# Mutations in an antibody Fv directed at an AraC-type domain

The surface covered by this antibody Fv consists mainly of β-strands bordered by loops, and it mixes aromatic, polar and charged side chains. It belongs to the AraC-type arabinose-binding/dimerisation domain-containing protein from Sphingomonas sp. Ant20, of which the sequence below may be one domain.

Target sequence: MDLQFHHERMNDQFEKWHILGLPFDCAIHHFTGPDQGDPHDHPFNFTSHILAGGYTEEVFSPTGAAALVYRHPGTAHQVRATHIHRIIDLPLGDCWTLILAGPHERETRFWRFSDGIQSRAWHESDWTRHDIISDLAA

Starting Fv: VH: QVQLVESGGGLVKPGGSLRLSCVSSGFTVSRYTMSWVRQAPGGGLEWVANIYTVEGTIYYVDSVKGRFTSSRDNTKNSLFLQLNSLRAEDTGIYYCTRLATPPFNWGQGTLVTVSS VL: DVVLTQSPLSLPVILGQPASISCRSSQSLLLFDGNSYLNWFQQRPGQSPRRLIYKALMRASGVPERFSGSGSGTDFTLEISRVEAEDVGIYYCMQSLLPPYTFGQGTKVEIK

This is the structural model for those sequences.
């Protein structure tokens, strides 16, 4: 099978090029600006290779504590599916990444921490409130 | 709010040429993958081409490769489809569409008839 | 090329009753992102097609809740929970994973 590409624009600042026909799952991601929405997690574990540019991400613990992390061009890092983040800055302009995806294991969720801990699956309109530790352990 | 309006269809003899236009309003065409789709007289739908956001990146169905050429004019927010070496099997209604990304949108279509 | 086979090809319906159309793909339409890239279109008489469902499960904006999609991989279903007169037309499935994108044969829905 020859290589094929599946292009999807997620929004005005983010698009994906899924590469088909390889013996592994991979995509090219292109960011032209910061994330515009709530922090989110991921549907699989993956390795991100920063091919060009870089980005600053705000990384959240499950209880909402946040830290800033800068991802430099020419580097790679592993991302767990449960890693909650949003991209808040592109200090070197457009960012291009190569994503090497592990098996699909969950749906992407969006998170809010300003009024308790809430999440929703990317396709849902209603938010689920997470009471204390028992909800977070699920 | 999003509108796509096709034009340029008509009656042409086999071997002839036509140039189809698609004028967009309500969004910037250069930011989205756009598609041409045609519908045969019997109702069958066939994807013809994707025009990707990367300049010059255009994929065609094999049956039209080498005969059809698409392009984008960003200053007019428009797409074009040049139809050359037309055959009877190219007869149909041609739609431009934003097929891959919400909000999805189809034009009203323009009829191309290839007949002796 | 991916072949999509719709069943039935002709579907007479009774107003107010449910209706169901199936689409089977010759290849899996499931991508590693967890989505199946199967779409459902409606074409009313004399009109352009309009998208009802994308990514197998998602209603497009403005589509009534009586339309729903289900399935993953190779087997997909479009359901209309209660048929209305305006639902007459031809329904197509379409895969948008692998170029060339391909369509099912169409299912003609008519009121009995």
């Amino acid at each position: 099978m020859d290589l094929q590409f599946h292009h999807e624009r997620m929004n005005d600042q983010f698009e994906k090029w899924h590469i088909l026909g390889l013996p592994f799952d991979c995509a090219i991601h292109h960011f032209t600006g910061p994330d515009q929405g709530d922090p989110h997690d991921h549907p699989f574990n993956f390795t991100s290779h920063i091919l060009a540019g870089g980005y600053t991400e705000e990384v959240f613990s499950p209880t909402g504590a946040a830290a800033l992390v800068y991802r430099h061009p020419g580097t790679a890092h592993q991302v767990r599916a449960t890693h909650i983040h949003r991209i808040i800055d592109l200090p070197l302009g457009d960012c291009w990444t190569l994503i090497l995806a592990g098996p699909h294991e969950r749906e992407t969720r969006f998170w809010r921490f300003s009024d308790g801990i809430q999440s929703r699956a990317w396709h849902e309109s209603d938010w689920t409130r997470h009471d204390i530790i028992s909800d977070l352990a699920a | 709010q999003v509108q796509l309006v096709e034009s340029g269809g008509g009656l042409v003899k086999p071997g002839g040429s036509l140039r189809l236009s698609c004028v967009s309003s309500g969004f910037t065409v250069s930011r989205y993958t756009m598609s041409w789709v045609r519908q045969a007289p019997g109702g069958g739908l066939e994807w013809v081409a994707n025009i990707y956001t990367v300049e010059g990146t255009i994929y065609y169905v094999d049956s039209v490769k080498g005969r059809f050429t698409s392009s984008r004019d960003n200053t007019k927010n428009s797409l074009f489809l040049q139809l050359n070496s037309l055959r009877a099997e190219d007869t149909g209604i041609y739609y431009c569409t934003r097929l891959a990304t919400p909000p999805f949108n189809w034009g009203q279509g323009t009829l191309v008839t290839v007949s002796s | 090329d991916v072949v999509l086979t719709q069943s039935p090809l002709s579907l007479p319906v009774i107003l107010g009753q449910p209706a169901s159309i199936s689409c089977r793909s010759s290849q899996s339409l499931l991508l590693f992102d967890g989505n199946s890239y199967l779409n459902w279109f409606q074409q009313r008489p004399g009109q352009s097609p309009r998208r009802l469902i994308y990514k197998a499960l998602m209603r497009a904006s403005g589509v009534p809740e009586r339309f729903s999609g289900s399935g993953s991989g190779t087997d997909f279903t479009l359901e209309i929970s209660r048929v209305e007169a305006e639902d007459v037309g031809i329904y197509y499935c379409m895969q948008s994973l692998l170029p060339p994108y391909t369509f099912g044969q169409g299912t003609k829905v008519e009121i009995k």

All structures and binding changes here are a model's predictions for each variant, not measurements. Binder residues carry the prefix VH or VL, and unprefixed residues belong to the target. Numbering is sequential along each chain and follows no antibody scheme. Each step mutates the parent, meaning the best design so far.

## Step 1: VH T101S and VL P99S

With VH T101S in CDR-H3 and VL P99S in CDR-L3, the Fv scores far above the starting design, which cannot be placed reliably on the target. VH S101 rests against E8 and hydrogen-bonds to it, while its backbone pairs with that of R9. VL S99 makes a backbone hydrogen bond to Q4 on the same strand.

Removing a threonine methyl may let CDR-H3 approach the strand, and replacing proline may free the CDR-L3 backbone, but the two effects cannot be separated. Both mutations are carried forward.

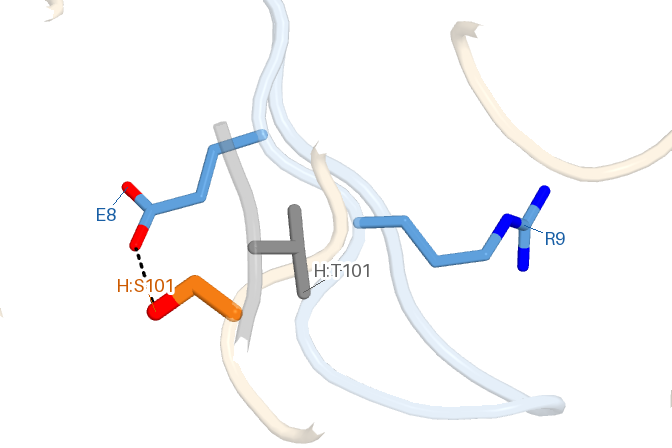
VH T101S beside E8 and R9, with the old side chain in gray, the new one in orange and target residues in blue. These views use one predicted model apiece and draw its polar contacts as dashes; the text counts only contacts that most of the models share.

## Step 2: VH Y32Q and VH T53H

Combining VH Y32Q in CDR-H1 with VH T53H in CDR-H2 is computed to be strongly unfavorable. VH Y32 lies against R9 and hydrogen-bonds to D12, whereas glutamine finds no lasting partner. VH T53 contacts H7, but histidine only grazes L22.

The Fv shifts, gaining a hydrogen bond from VL Y101 to the F5 backbone. It loses those from VH R31 to R9 and VH T33 to H7, along with the contact between VL F32 and C26. Either the missing tyrosine ring or the bulkier histidine could be responsible, and neither mutation is kept.

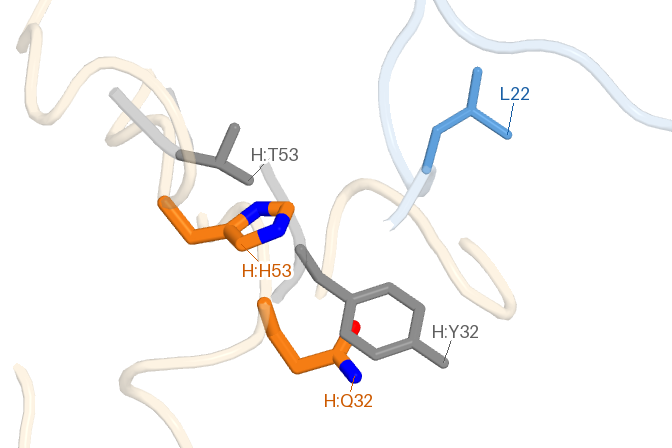
VH T53H and VH Y32Q with L22, the parent superimposed on the new pose.

## Step 3: VH Y32L and VH T33A

The CDR-H1 double mutant, VH Y32L with VH T33A, scores far below the parent. No reliable binding arrangement is predicted for it. Leucine and alanine lack the hydroxyls of VH Y32 and VH T33, which hydrogen-bond to D12 and H7 respectively, and leucine offers R9 no flat ring. These losses plausibly unseat the loop. The parent is retained.

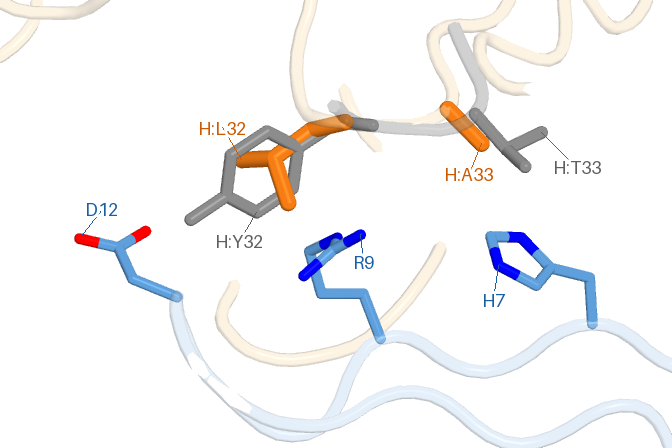
VH Y32L and VH T33A superimposed on the parent's pose, with H7, R9 and D12.

## Step 4: VH T33S

On its own, VH T33S is computed to be unfavorable. Although serine retains a hydroxyl, the hydrogen bond to H7 disappears. The Fv also moves, separating VH V54 from W17 and VL N35 from W122. The threonine methyl probably helps orient the hydroxyl toward H7, and threonine stays.

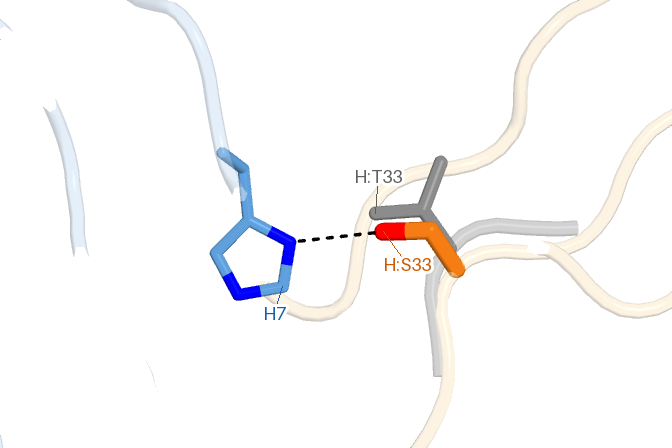
VH T33S beside H7.

## Step 5: VH V54D

VH V54D, in CDR-H2, scores above the parent. Valine leans on W17, while aspartate has no persistent target contact. Nearby, VH T53 leaves H7, and VH Y52 settles against F5 and hydrogen-bonds to its backbone. The benefit therefore seems indirect, perhaps because an aspartate that prefers solvent lets the loop present its tyrosine differently. This variant becomes the parent.

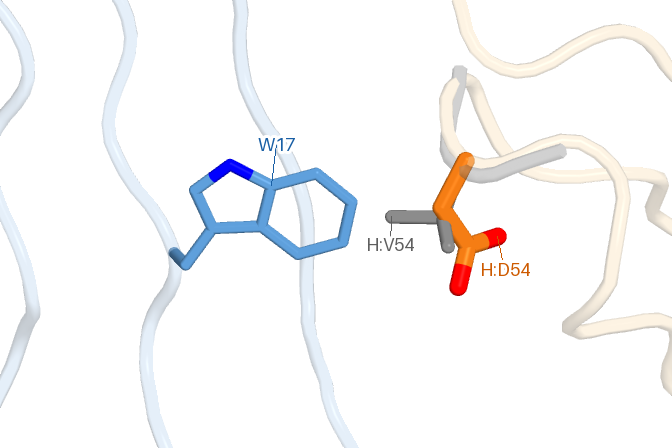
VH V54D with W17.

## Step 6: VL F32W and VL L97I

The pairing of VL F32W in CDR-L1 and VL L97I in CDR-L3 is computed to be unfavorable. VL F32 sits among H18, D25, C26, F44 and A101, and tryptophan keeps these neighbors while adding A27. VL I97 likewise keeps the leucine's contact with L20 and adds H6.

Elsewhere, VH Y32 gains a hydrogen bond to D12 and VH Y52 meets H7, but packing is lost between VH Y52 and F5, VH S101 and E8, and VL N35 and W122. The new shapes may fit locally at the expense of the wider interface. Both are discarded.

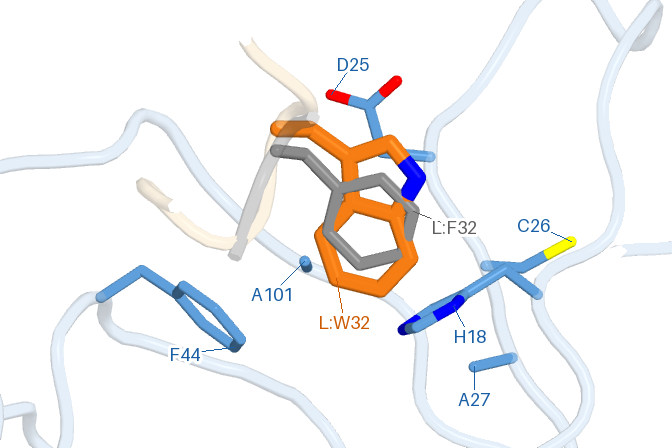
VL F32W among H18, D25, C26, A27, F44 and A101.

## Step 7: VH L99E and VH P103G

Together, the CDR-H3 mutations VH L99E and VH P103G score above the parent. Neither original residue engages the target consistently, nor does the glycine, and the glutamate only brushes R9.

Other residues change more. The hydrogen bonds from VH Y32 to D12 and between the VH S101 and R9 backbones reappear, and VL L97 reaches H6, while VH Y52 releases F5 and VL N35 draws back from W122. A more flexible loop or charge attraction to R9 could explain the gain. Both mutations enter the parent.

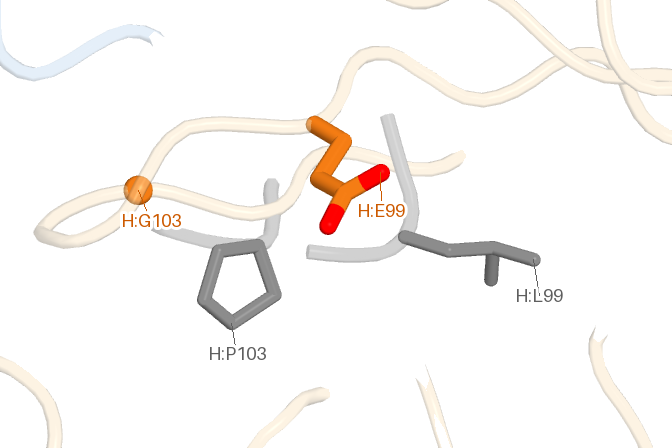
VH L99E and VH P103G, with the parent superimposed on the new pose and no target residue near enough to draw.

## Step 8: VL Y37R, VL L98S and VL S99T

A variant carrying VL Y37R in CDR-L1 with VL L98S and VL S99T in CDR-L3 scores below the parent. VL Y37 lies across H6 and E8 and hydrogen-bonds to E8. Arginine keeps the H6 contact, adds a hydrogen bond there and forms a salt bridge with E8.

Meanwhile, VL S98 loses the leucine's packing against M1, and VL T99 loses a faint contact with Q4. The salt bridge apparently cannot offset the lost packing, although no single mutation can be blamed. None is retained.

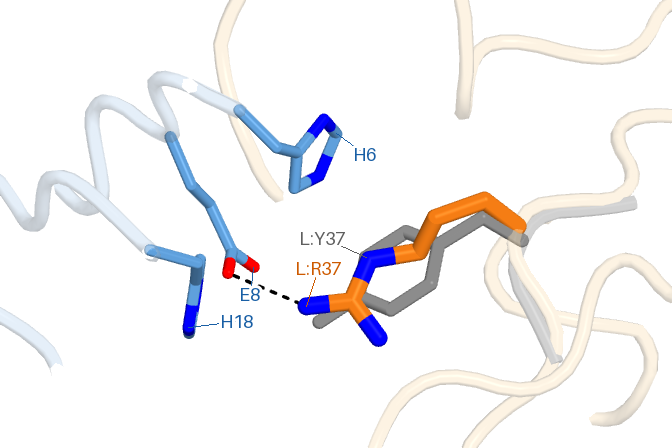
VL Y37R with H6, E8 and H18.

## Step 9: VH P102G

VH P102G, in CDR-H3, is computed to be roughly neutral. The proline skims R9 and M10, and glycine holds neither. The hydrogen bond from VH S101 to E8 and the contact of VL L57 with H123 also go. The contacts do not explain why these losses cost so little. The parent is unchanged.

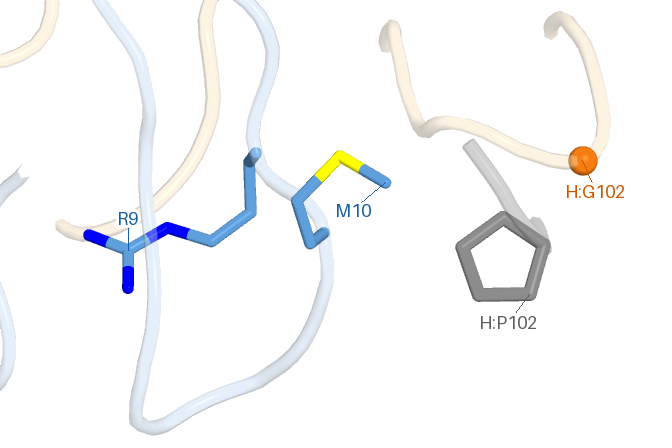
VH P102G near R9 and M10.

## Step 10: VL F32K and VL S96G

Introducing VL F32K in CDR-L1 and VL S96G in CDR-L3 is computed to be highly unfavorable. Lysine gives up the phenylalanine's snug site and makes only glancing contact with G21, L22, F24 and D25. The backbone hydrogen bond from VL S96 to H6 fades to a light touch.

The Fv shifts so that VH T28 and VH R31 engage D12 and VL D33 escapes the like charge of E8, but the hydrogen bonds from VH T33 to H7 and VL Y37 to E8 break. A charged chain probably suits the partly hydrophobic site poorly, and glycine may also loosen CDR-L3. Both are dropped.

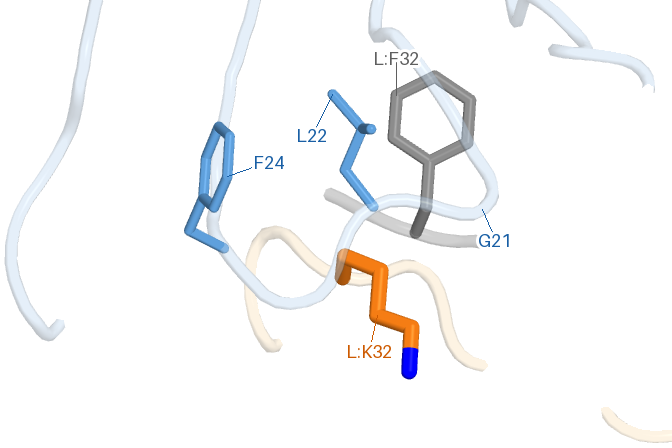
VL F32K with G21, L22 and F24, the parent superimposed on the new pose.

## Step 11: VH T57L and VL L31D

With VH T57L in CDR-H2 and VL L31D in CDR-L1, the Fv scores about level with the parent. VH L57 reaches W17, where threonine has no stable contact. VL D31 stays against H18, as leucine does, and hydrogen-bonds to both H6 and H18. VL D33 also meets H18, and VL L98 meets Q4. The cost of stripping water from a carboxylate may cancel these gains. The pair is not adopted.

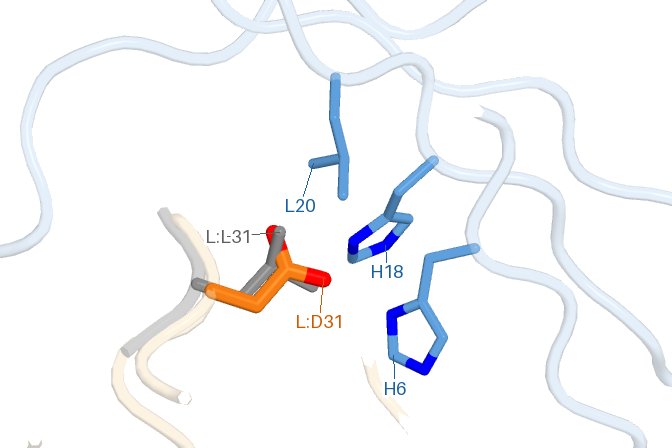
VL L31D with H6, H18 and L20.

## Step 12: VH T57L

Alone, VH T57L is also computed to be about neutral. Leucine again supplies the W17 contact that threonine lacks, while VL L57 parts from H123. Together with step 5, this suggests that aliphatic packing on W17 is worth little. It also implies that VL L31D has little net effect in step 11. The parent stands.

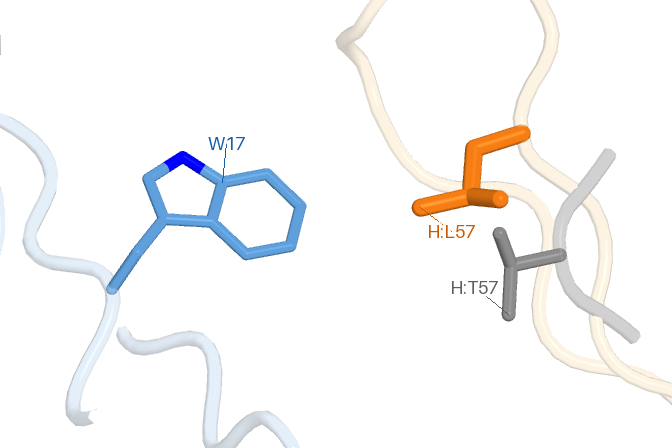
VH T57L beside W17.

## Step 13: VH R31A and VL N35W

VH R31A in CDR-H1, combined with VL N35W in CDR-L1, scores below the parent. Alanine preserves the arginine's backbone hydrogen bond to R9. Tryptophan presses against W122, which asparagine hardly reaches, but VL K55 loses W122 and VL L57 loses H123. The large indole may crowd CDR-L2 away from this target loop, though a cost from the alanine cannot be excluded. Neither is kept.

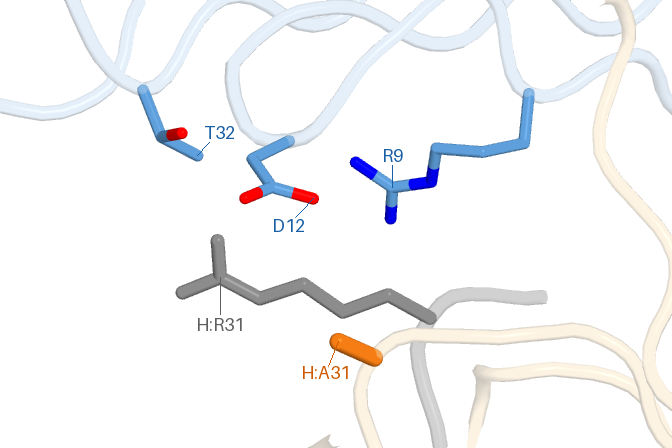
VH R31A with target residues R9, D12 and T32.

## Step 14: VL N35Y

The single mutant VL N35Y scores about the same as the parent. Tyrosine turns the marginal W122 contact into close packing, and VL L57 joins it there. This position can evidently accommodate a ring, but covering W122 does not appear sufficient for a gain. The mutation is set aside.

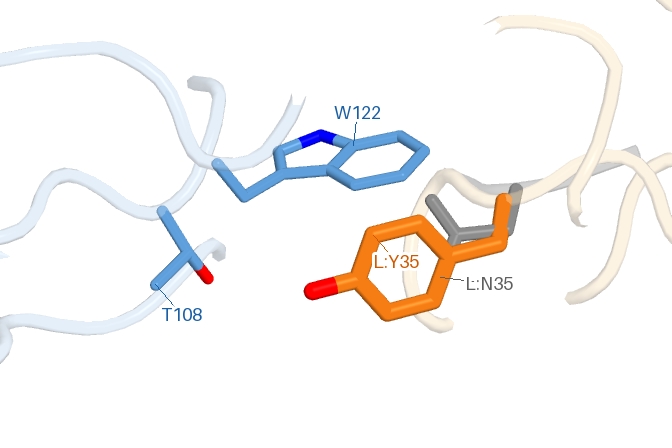
VL N35Y with T108 and W122.

## Step 15: VH R31T, VL N35I and VL S99Y

The combination of VH R31T in CDR-H1, VL N35I in CDR-L1 and VL S99Y in CDR-L3 is computed to be favorable. VH T31 keeps the backbone hydrogen bond to R9 and now also nestles against that residue. VL I35 firms up the slight contact with W122, and VL Y99 makes a backbone hydrogen bond to Q4, which the parent's serine only grazes.

VH Y52 regains its packing and hydrogen bond with F5, while VH Y32 loses its bond to D12 and VL L97 leaves H6. Compact branched side chains may add packing without crowding, but the credit cannot be divided. All three are carried forward.

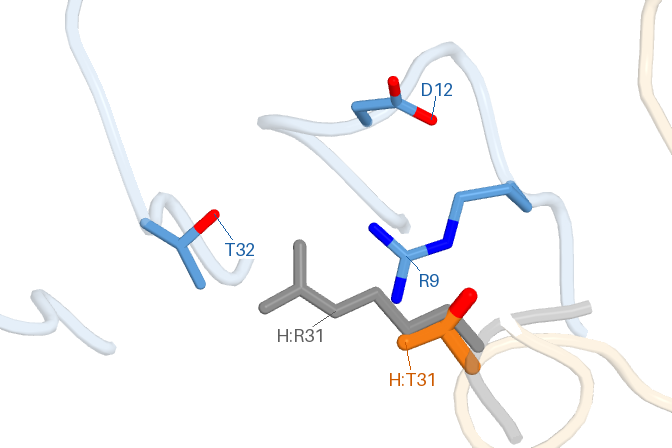
VH R31T with target residues R9, D12 and T32.

## The final design and what the target wants

The step 15 variant is the best overall and scores far above the start, with a confidently predicted interface. It carries VH R31T, VH V54D, VH L99E, VH T101S, VH P103G, VL N35I and VL P99Y, the last by way of serine.

Final Fv: VH: QVQLVESGGGLVKPGGSLRLSCVSSGFTVSTYTMSWVRQAPGGGLEWVANIYTDEGTIYYVDSVKGRFTSSRDNTKNSLFLQLNSLRAEDTGIYYCTREASPGFNWGQGTLVTVSS VL: DVVLTQSPLSLPVILGQPASISCRSSQSLLLFDGISYLNWFQQRPGQSPRRLIYKALMRASGVPERFSGSGSGTDFTLEISRVEAEDVGIYYCMQSLLYPYTFGQGTKVEIK

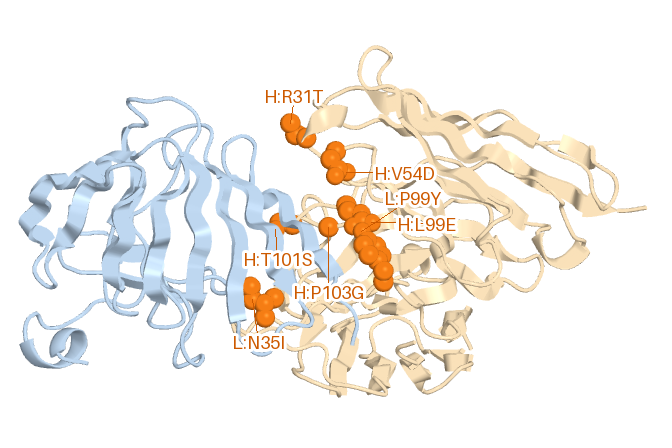
The final complex, with the target in pale blue, the Fv in pale orange and side chains that differ from the start as orange spheres.

The predictions favor a binder that follows the strand from Q4 to M10 with hydrogen bonds. Small hydroxyl residues suit its middle, with VH T33 at H7 and VH S101 at E8 and R9, while VH T31, VL S96 and VL Y99 add backbone bonds. Tyrosines line the same stretch: VH Y59 at L3 and Q4, VH Y52 at F5 and H7, VL Y37 at H6 and E8, and VH Y32 at R9. VL K55 supplies a positive partner for E8.

Beyond the strand, the favored design places VL F32 among H18, D25, C26, F44 and A101, and the aliphatic VL I35, VL L57 and VL M58 against the loop bearing W122 and H123. It also includes VH D54 and the pair VH E99 and VH G103, which seem to act indirectly.

The predictions argue against trimming VH T33, even to serine. On the less direct evidence of combined mutations, they also disfavor replacing VH Y32 or VL Y37, putting lysine or tryptophan in place of VL F32, and placing tryptophan at VL position 35. Extra contact with W17 or W122 alone brings no computed gain.